# A helical minibinder against the adenylyltransferase MntA

The starting design is a 92-residue minibinder modelled against the protein adenylyltransferase MntA from Aphanizomenon flos-aquae. Every structure here, and every gain, loss or tie, is computed rather than measured.

Target: MQDKIPTIAELRELSLRLLTKIPYLKMLVLFGSRATGNINANSDWDFAVLYDEEKYNLYIQNNPLAAFVIPGILGEIFKINSDKIDIVELNHCSKLIAHFVARDGKVLYEEPGDEFDKFQQRVLLSNTEIKKIEKTKLENIENFLQRWGV

Starting design: MRLYEFFFSDDPEEMEAGLERTMDFVRSAARRRFGGGRTPRGRRAISRVARRFADFLRRTPIGELSRDEVEERLRAKLAEALDQAEAEAAAE

Binder helices 2 and 3 lie along the target helix carrying Ile141, Phe144, Leu145 and Trp148. Helix 1 meets target Leu96, Ile97 and Phe100, while the binder's N-terminus and helix 4 face an acidic patch of target Asp44, Asp46 and Asp86.

Each design is compared with the parent sequence, the best so far, and mutations carry forward only where stated. Residues belong to the binder unless marked as the target's.

## Around target Lys137 and the acidic patch

Met15→Glu, in helix 2, probably ranks lower. Methionine rests against target Lys137, Asn140 and Ile141. Glutamate forms a salt bridge and a hydrogen bond there but leaves target Ile141, suggesting that polar bonds do not repay the lost packing.

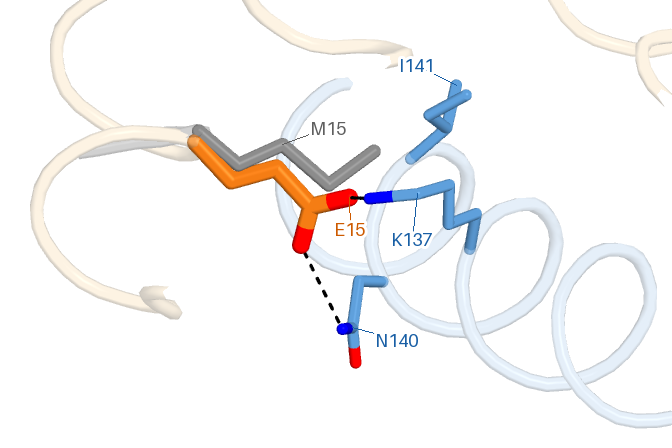
Met15→Glu, with the old side chain gray, the new one orange, and target Lys137, Asn140 and Ile141 blue. Throughout, dashed lines are the polar contacts of just the one model drawn; a bond that most other predictions lack is treated as absent in the text.

Phe8→Ile with Ile62→Lys scores below the parent sequence. The smaller Ile8 keeps target Ile97 but loses target Leu96 and Phe100, while loop residue 62 trades packing against target Leu138 for a backbone hydrogen bond. Either loss could matter.

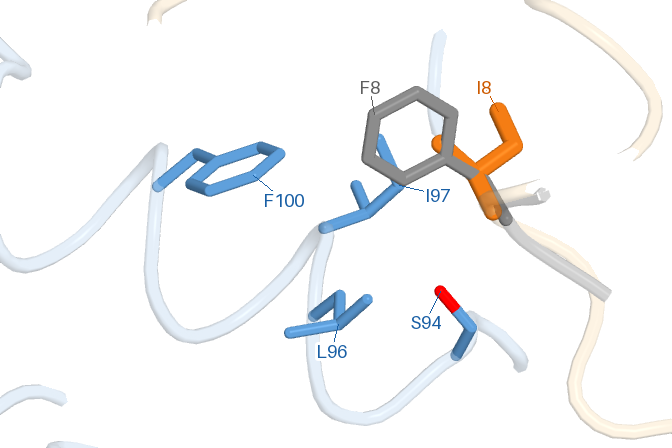
Phe8→Ile beside target Ser94, Leu96, Ile97 and Phe100.

Arg2→Lys is predicted to be beneficial and joins the parent sequence. Arginine pairs with target Asp44, Asp46 and Asp86, lysine only with the first. Arg67 newly meets target Phe31, but the contacts do not clearly explain the gain.

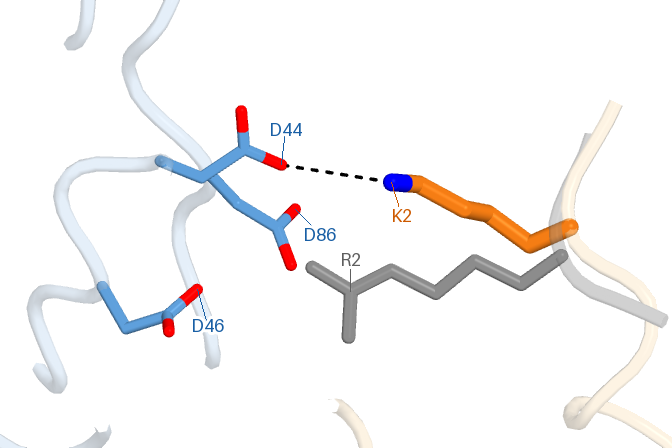
Arg2→Lys beside target Asp44, Asp46 and Asp86.

With Phe7→Lys, in helix 1, the design is expected to be a far weaker binder. The backbone hydrogen bond to target Lys137 survives, but packing against that residue and target Leu96 disappears. Placing a positive charge near the target lysine may be the cost.

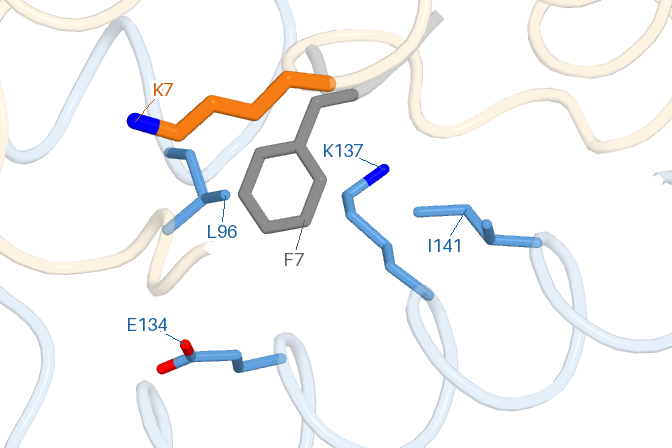
Phe7→Lys near target Leu96, Glu134, Lys137 and Ile141.

Glu16→Asp with Thr60→Leu is predicted to be neutral. In helix 2, the shorter acid keeps its salt bridge to target Arg147 but no longer reaches target Phe144. Loop residue 60 only grazes target Leu138 either way.

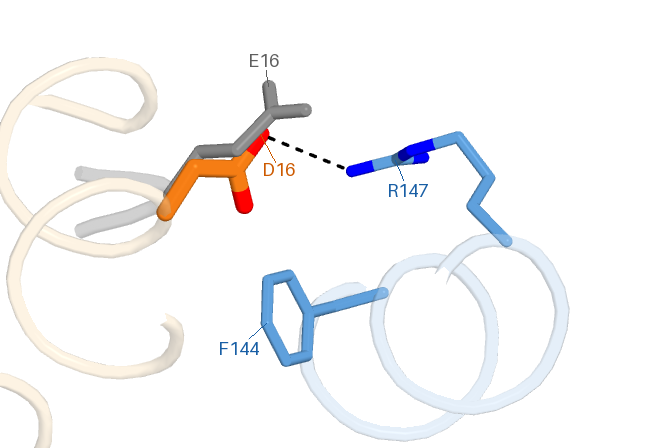
Glu16→Asp beside target Phe144 and Arg147.

Phe7→Ala with Glu16→Asp comes out slightly ahead in the prediction, and both carry forward. Ala7 gives up the ring's packing but keeps the backbone bond to target Lys137, and Asp16 still pairs with target Arg147. The ring thus appears dispensable, which points to lysine itself as the earlier problem.

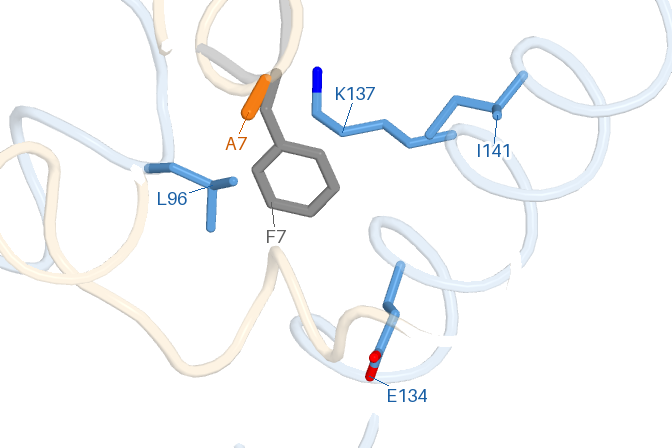
Phe7→Ala near target Leu96, Glu134, Lys137 and Ile141.

## The hydrophobic surfaces

Phe8→Gln with Leu57→Phe ranks lower. Glutamine keeps a backbone bond to target Ser94 but leaves the neighboring hydrophobic patch, and Ala7 and Ser9 lose their bonds to target Lys137. In helix 3, Phe57 adds contact with target Ile141, apparently without compensating.

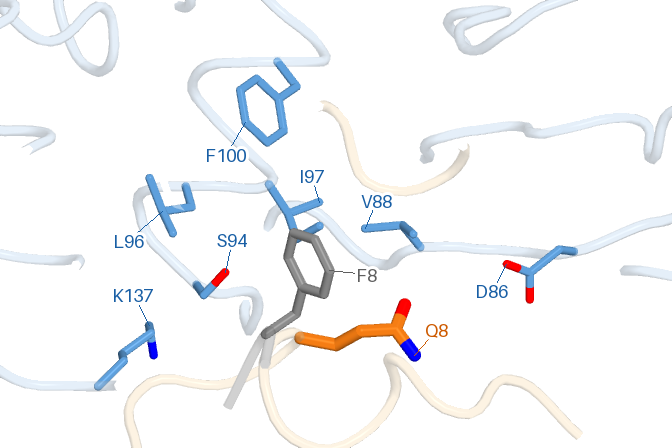
Phe8→Gln near target Ser94, Leu96, Ile97 and Phe100.

Met15→Glu with Met23→Phe is predicted to be deleterious. Phe23, in helix 2, touches target Phe144, Leu145 and Trp148, as methionine does. Glu15 again exchanges packing for polar bonds, and its result alone suggests it contributes to the drop.

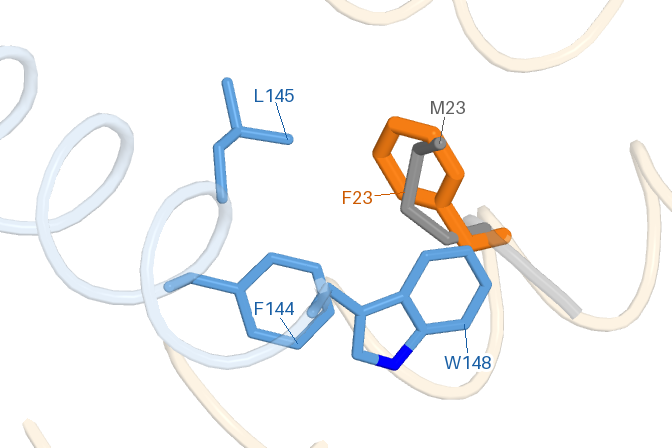
Met23→Phe beside target Phe144, Leu145 and Trp148.

Glu20→Ile with Asp68→Gln scores below the parent sequence. Ile20 keeps target Phe144 and adds target Trp148, but Met23 and Leu57 lose target Leu145. In helix 4, Gln68 removes a like charge near target Asp46 but forfeits the hydrogen bond to target Ser33. The mutations' effects cannot be separated.

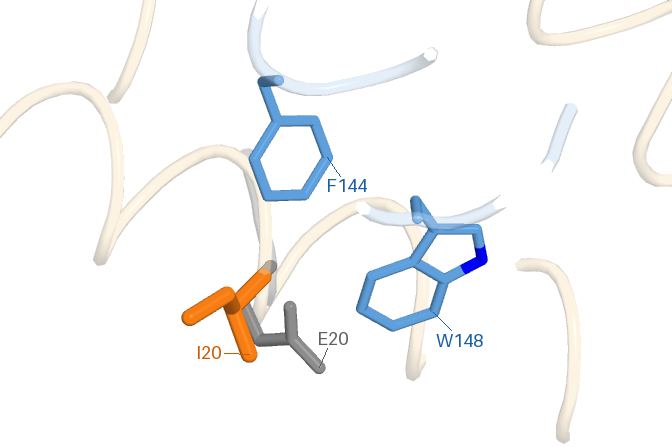
Glu20→Ile beside target Phe144 and Trp148.

## The binder's loops and helix 4

Ser9→Phe with Glu64→Val comes out behind in the prediction. Phe9 keeps the backbone bond to target Lys137 without adding packing. Val64 removes a like charge near target Glu134 but finds no lasting partner. Both hydrophobic side chains may simply be left exposed.

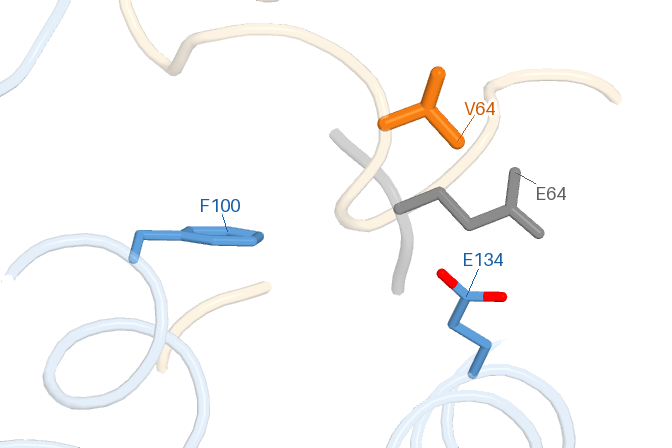
Glu64→Val near target Phe100 and Glu134.

Asp16→Met with Asp68→Lys ranks far lower. Met16 trades the salt bridge to target Arg147 for packing against target Asn140 and Phe144. Lys68 leaves target Ser33 and pairs with target Asp44, which Lys2 loses, so the lysines may compete. Phe8 also loses part of its patch.

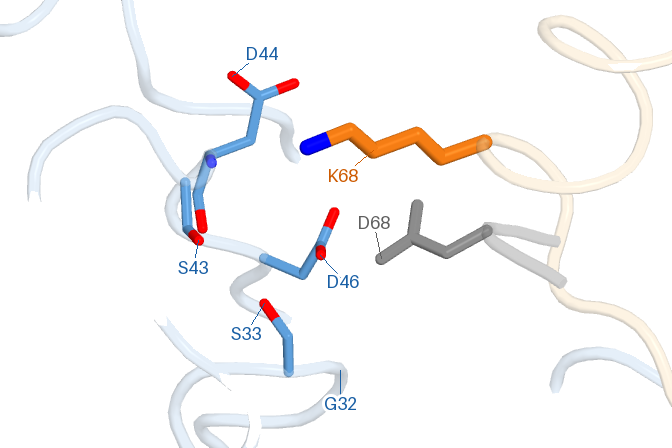
Asp68→Lys near target Ser33, Asp44 and Asp46.

Arg27→Val with Gly63→Lys is expected to give a much weaker binder. Residue 27 still touches target Trp148. Lys63 gains target Ile130 and a salt bridge to target Glu134, yet Lys2 and Phe8 lose contacts. Replacing a flexible loop glycine may shift how the binder sits.

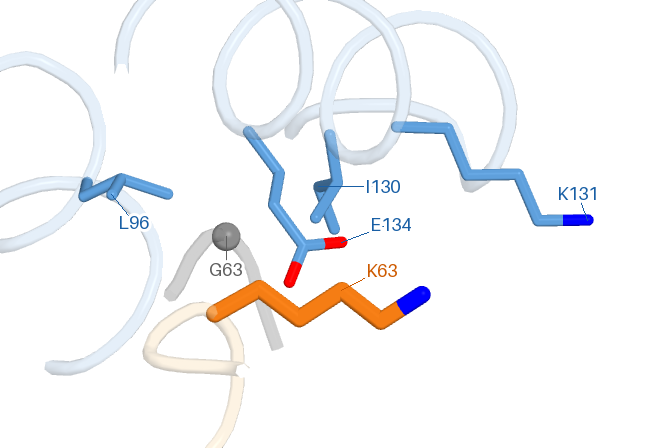
Gly63→Lys near target Leu96, Ile130, Lys131 and Glu134.

Met23→Phe with Arg67→Lys scores far below the parent sequence. Residue 23 keeps its partners. Arg67 spans target Phe31, Ile97, Asp46 and Asp86, whereas lysine retains only target Asp46 and Ile97. Arginine's broad guanidinium group may suit this site, though Phe23 could share the cost.

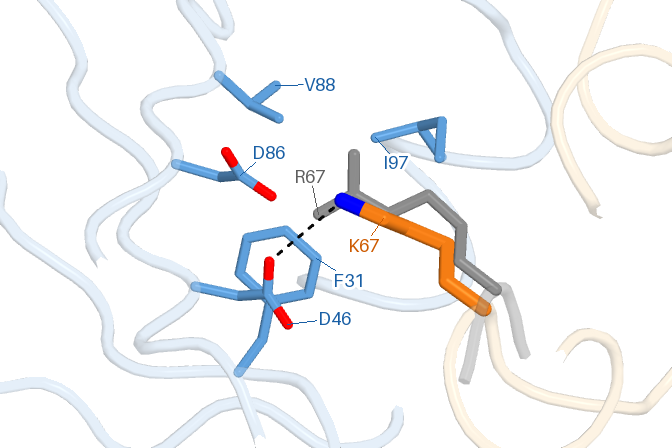
Arg67→Lys among target Phe31, Asp46, Asp86 and Ile97.

## Around target Phe100

Phe8→Tyr with Ser66→Asp is predicted to be deleterious. Tyrosine preserves the ring's packing but loses the backbone bond to target Ser94. Asp66 meets target Gly32, while Arg67 loses target Phe31 and Asp86. Either the added hydroxyl or a new acid near the acidic patch could be responsible.

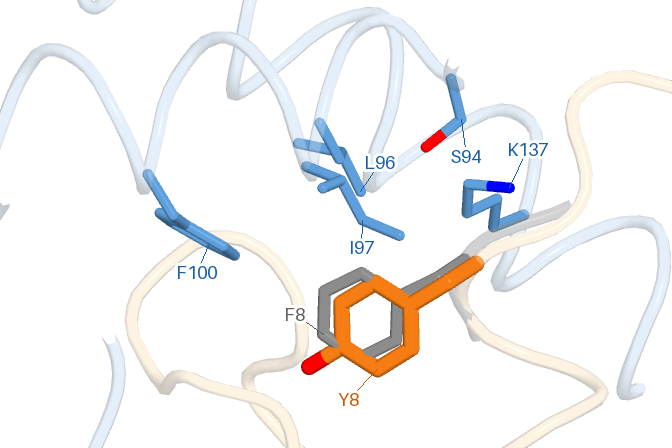
Phe8→Tyr beside target Ser94, Leu96, Ile97 and Phe100.

Phe8→His with Thr60→Leu ranks about level with the parent sequence. Histidine keeps both the bond to target Ser94 and the packing against target Leu96, Ile97 and Phe100, suggesting that a compact, flat ring suffices. Leu60 stays at the fringe of the interface.

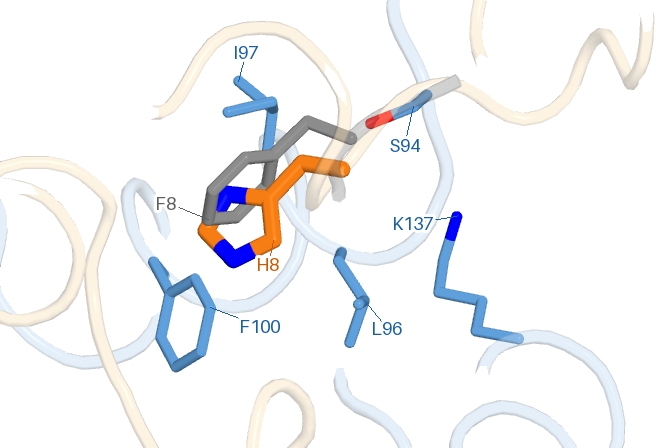
Phe8→His beside target Ser94, Leu96, Ile97 and Phe100.

Lys2→Arg with Ser66→Thr scores above the parent sequence, and both mutations are kept. Residue 2 pairs with target Asp44 either way. Threonine's extra methyl group turns a glancing approach to target Phe100 into packing, a plausible source of the gain, although it is not tested alone.

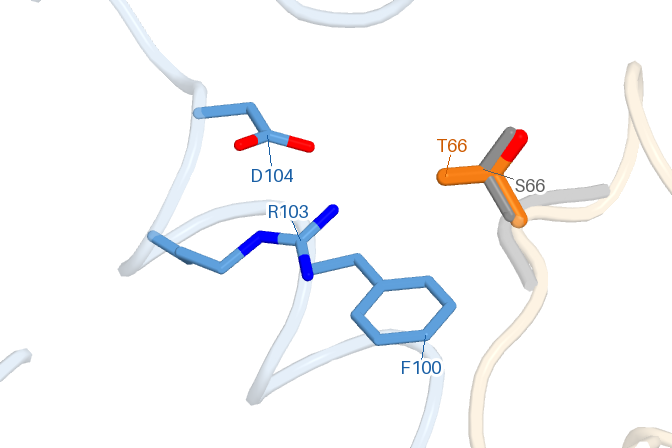
Ser66→Thr near target Phe100, Arg103 and Asp104.

## Helix 2 and target Trp148

Leu19→Phe comes out far behind in the prediction. Leucine sits against target Ile141 and Phe144, whereas the ring contacts target Phe144, Leu145 and Trp148. Met15 also loses target Lys137, Asn140 and Ile141, suggesting that the extra bulk displaces helix 2.

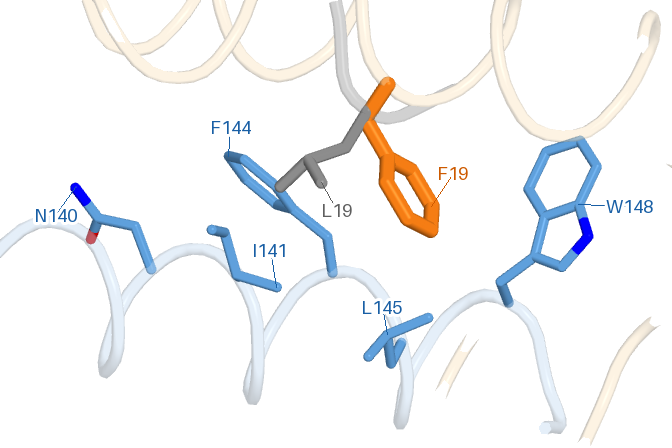
Leu19→Phe among target Ile141, Phe144, Leu145 and Trp148.

Ser9→Val with Asp24→Glu is predicted to be neutral. Val9 keeps the backbone bond to target Lys137, though Ala7 loses its own. The longer Glu24 reaches target Trp148 as Ala50 leaves it, so gains and losses may cancel.

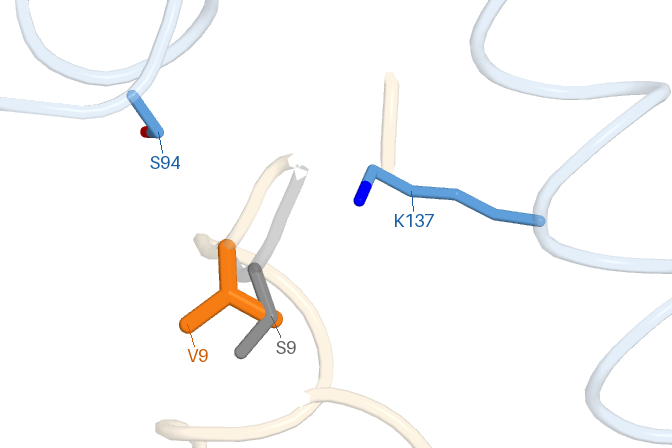
Ser9→Val near target Ser94 and Lys137.

## The whole interface

The best design carries Phe7→Ala, Glu16→Asp and Ser66→Thr, with arginine back at position 2. It ranks far higher than the starting design, and its interface is predicted with confidence.

Final design: MRLYEFAFSDDPEEMDAGLERTMDFVRSAARRRFGGGRTPRGRRAISRVARRFADFLRRTPIGELTRDEVEERLRAKLAEALDQAEAEAAAE

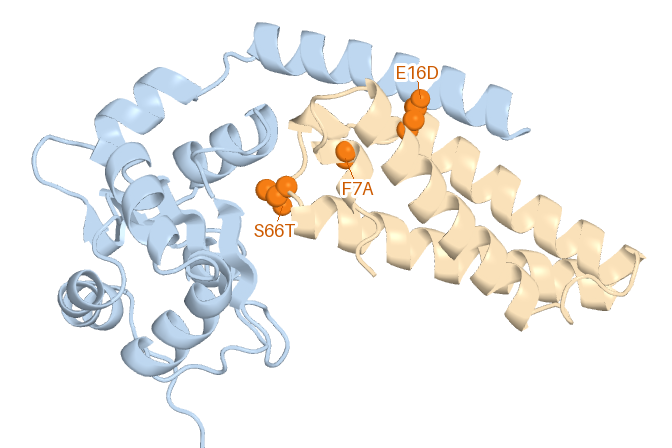
The final complex, with the target pale blue, the binder pale orange, and side chains that differ from the start as orange spheres.

The predictions favor flexible or medium-sized hydrophobic side chains along the target helix from Ile141 to Trp148, as supplied by binder Met15, Leu19, Met23 and Leu57. They favor a compact ring, phenylalanine or histidine, at position 8 over target Leu96, Ile97 and Phe100, with Thr66 also meeting that patch. Positions 7 and 9 hold target Lys137 through backbone bonds, so small side chains suffice.

Around this core, the favored arrangement has Arg67 and a basic residue at position 2 facing the acidic patch, and an acid at position 16 facing target Arg147. The clearest things to avoid are lysine at 7, phenylalanine at 19 and probably glutamate at 15. Paired mutations also caution against lysine at 63, 67 or 68. A new salt bridge or a larger contact patch tends to score poorly when established contacts are lost elsewhere.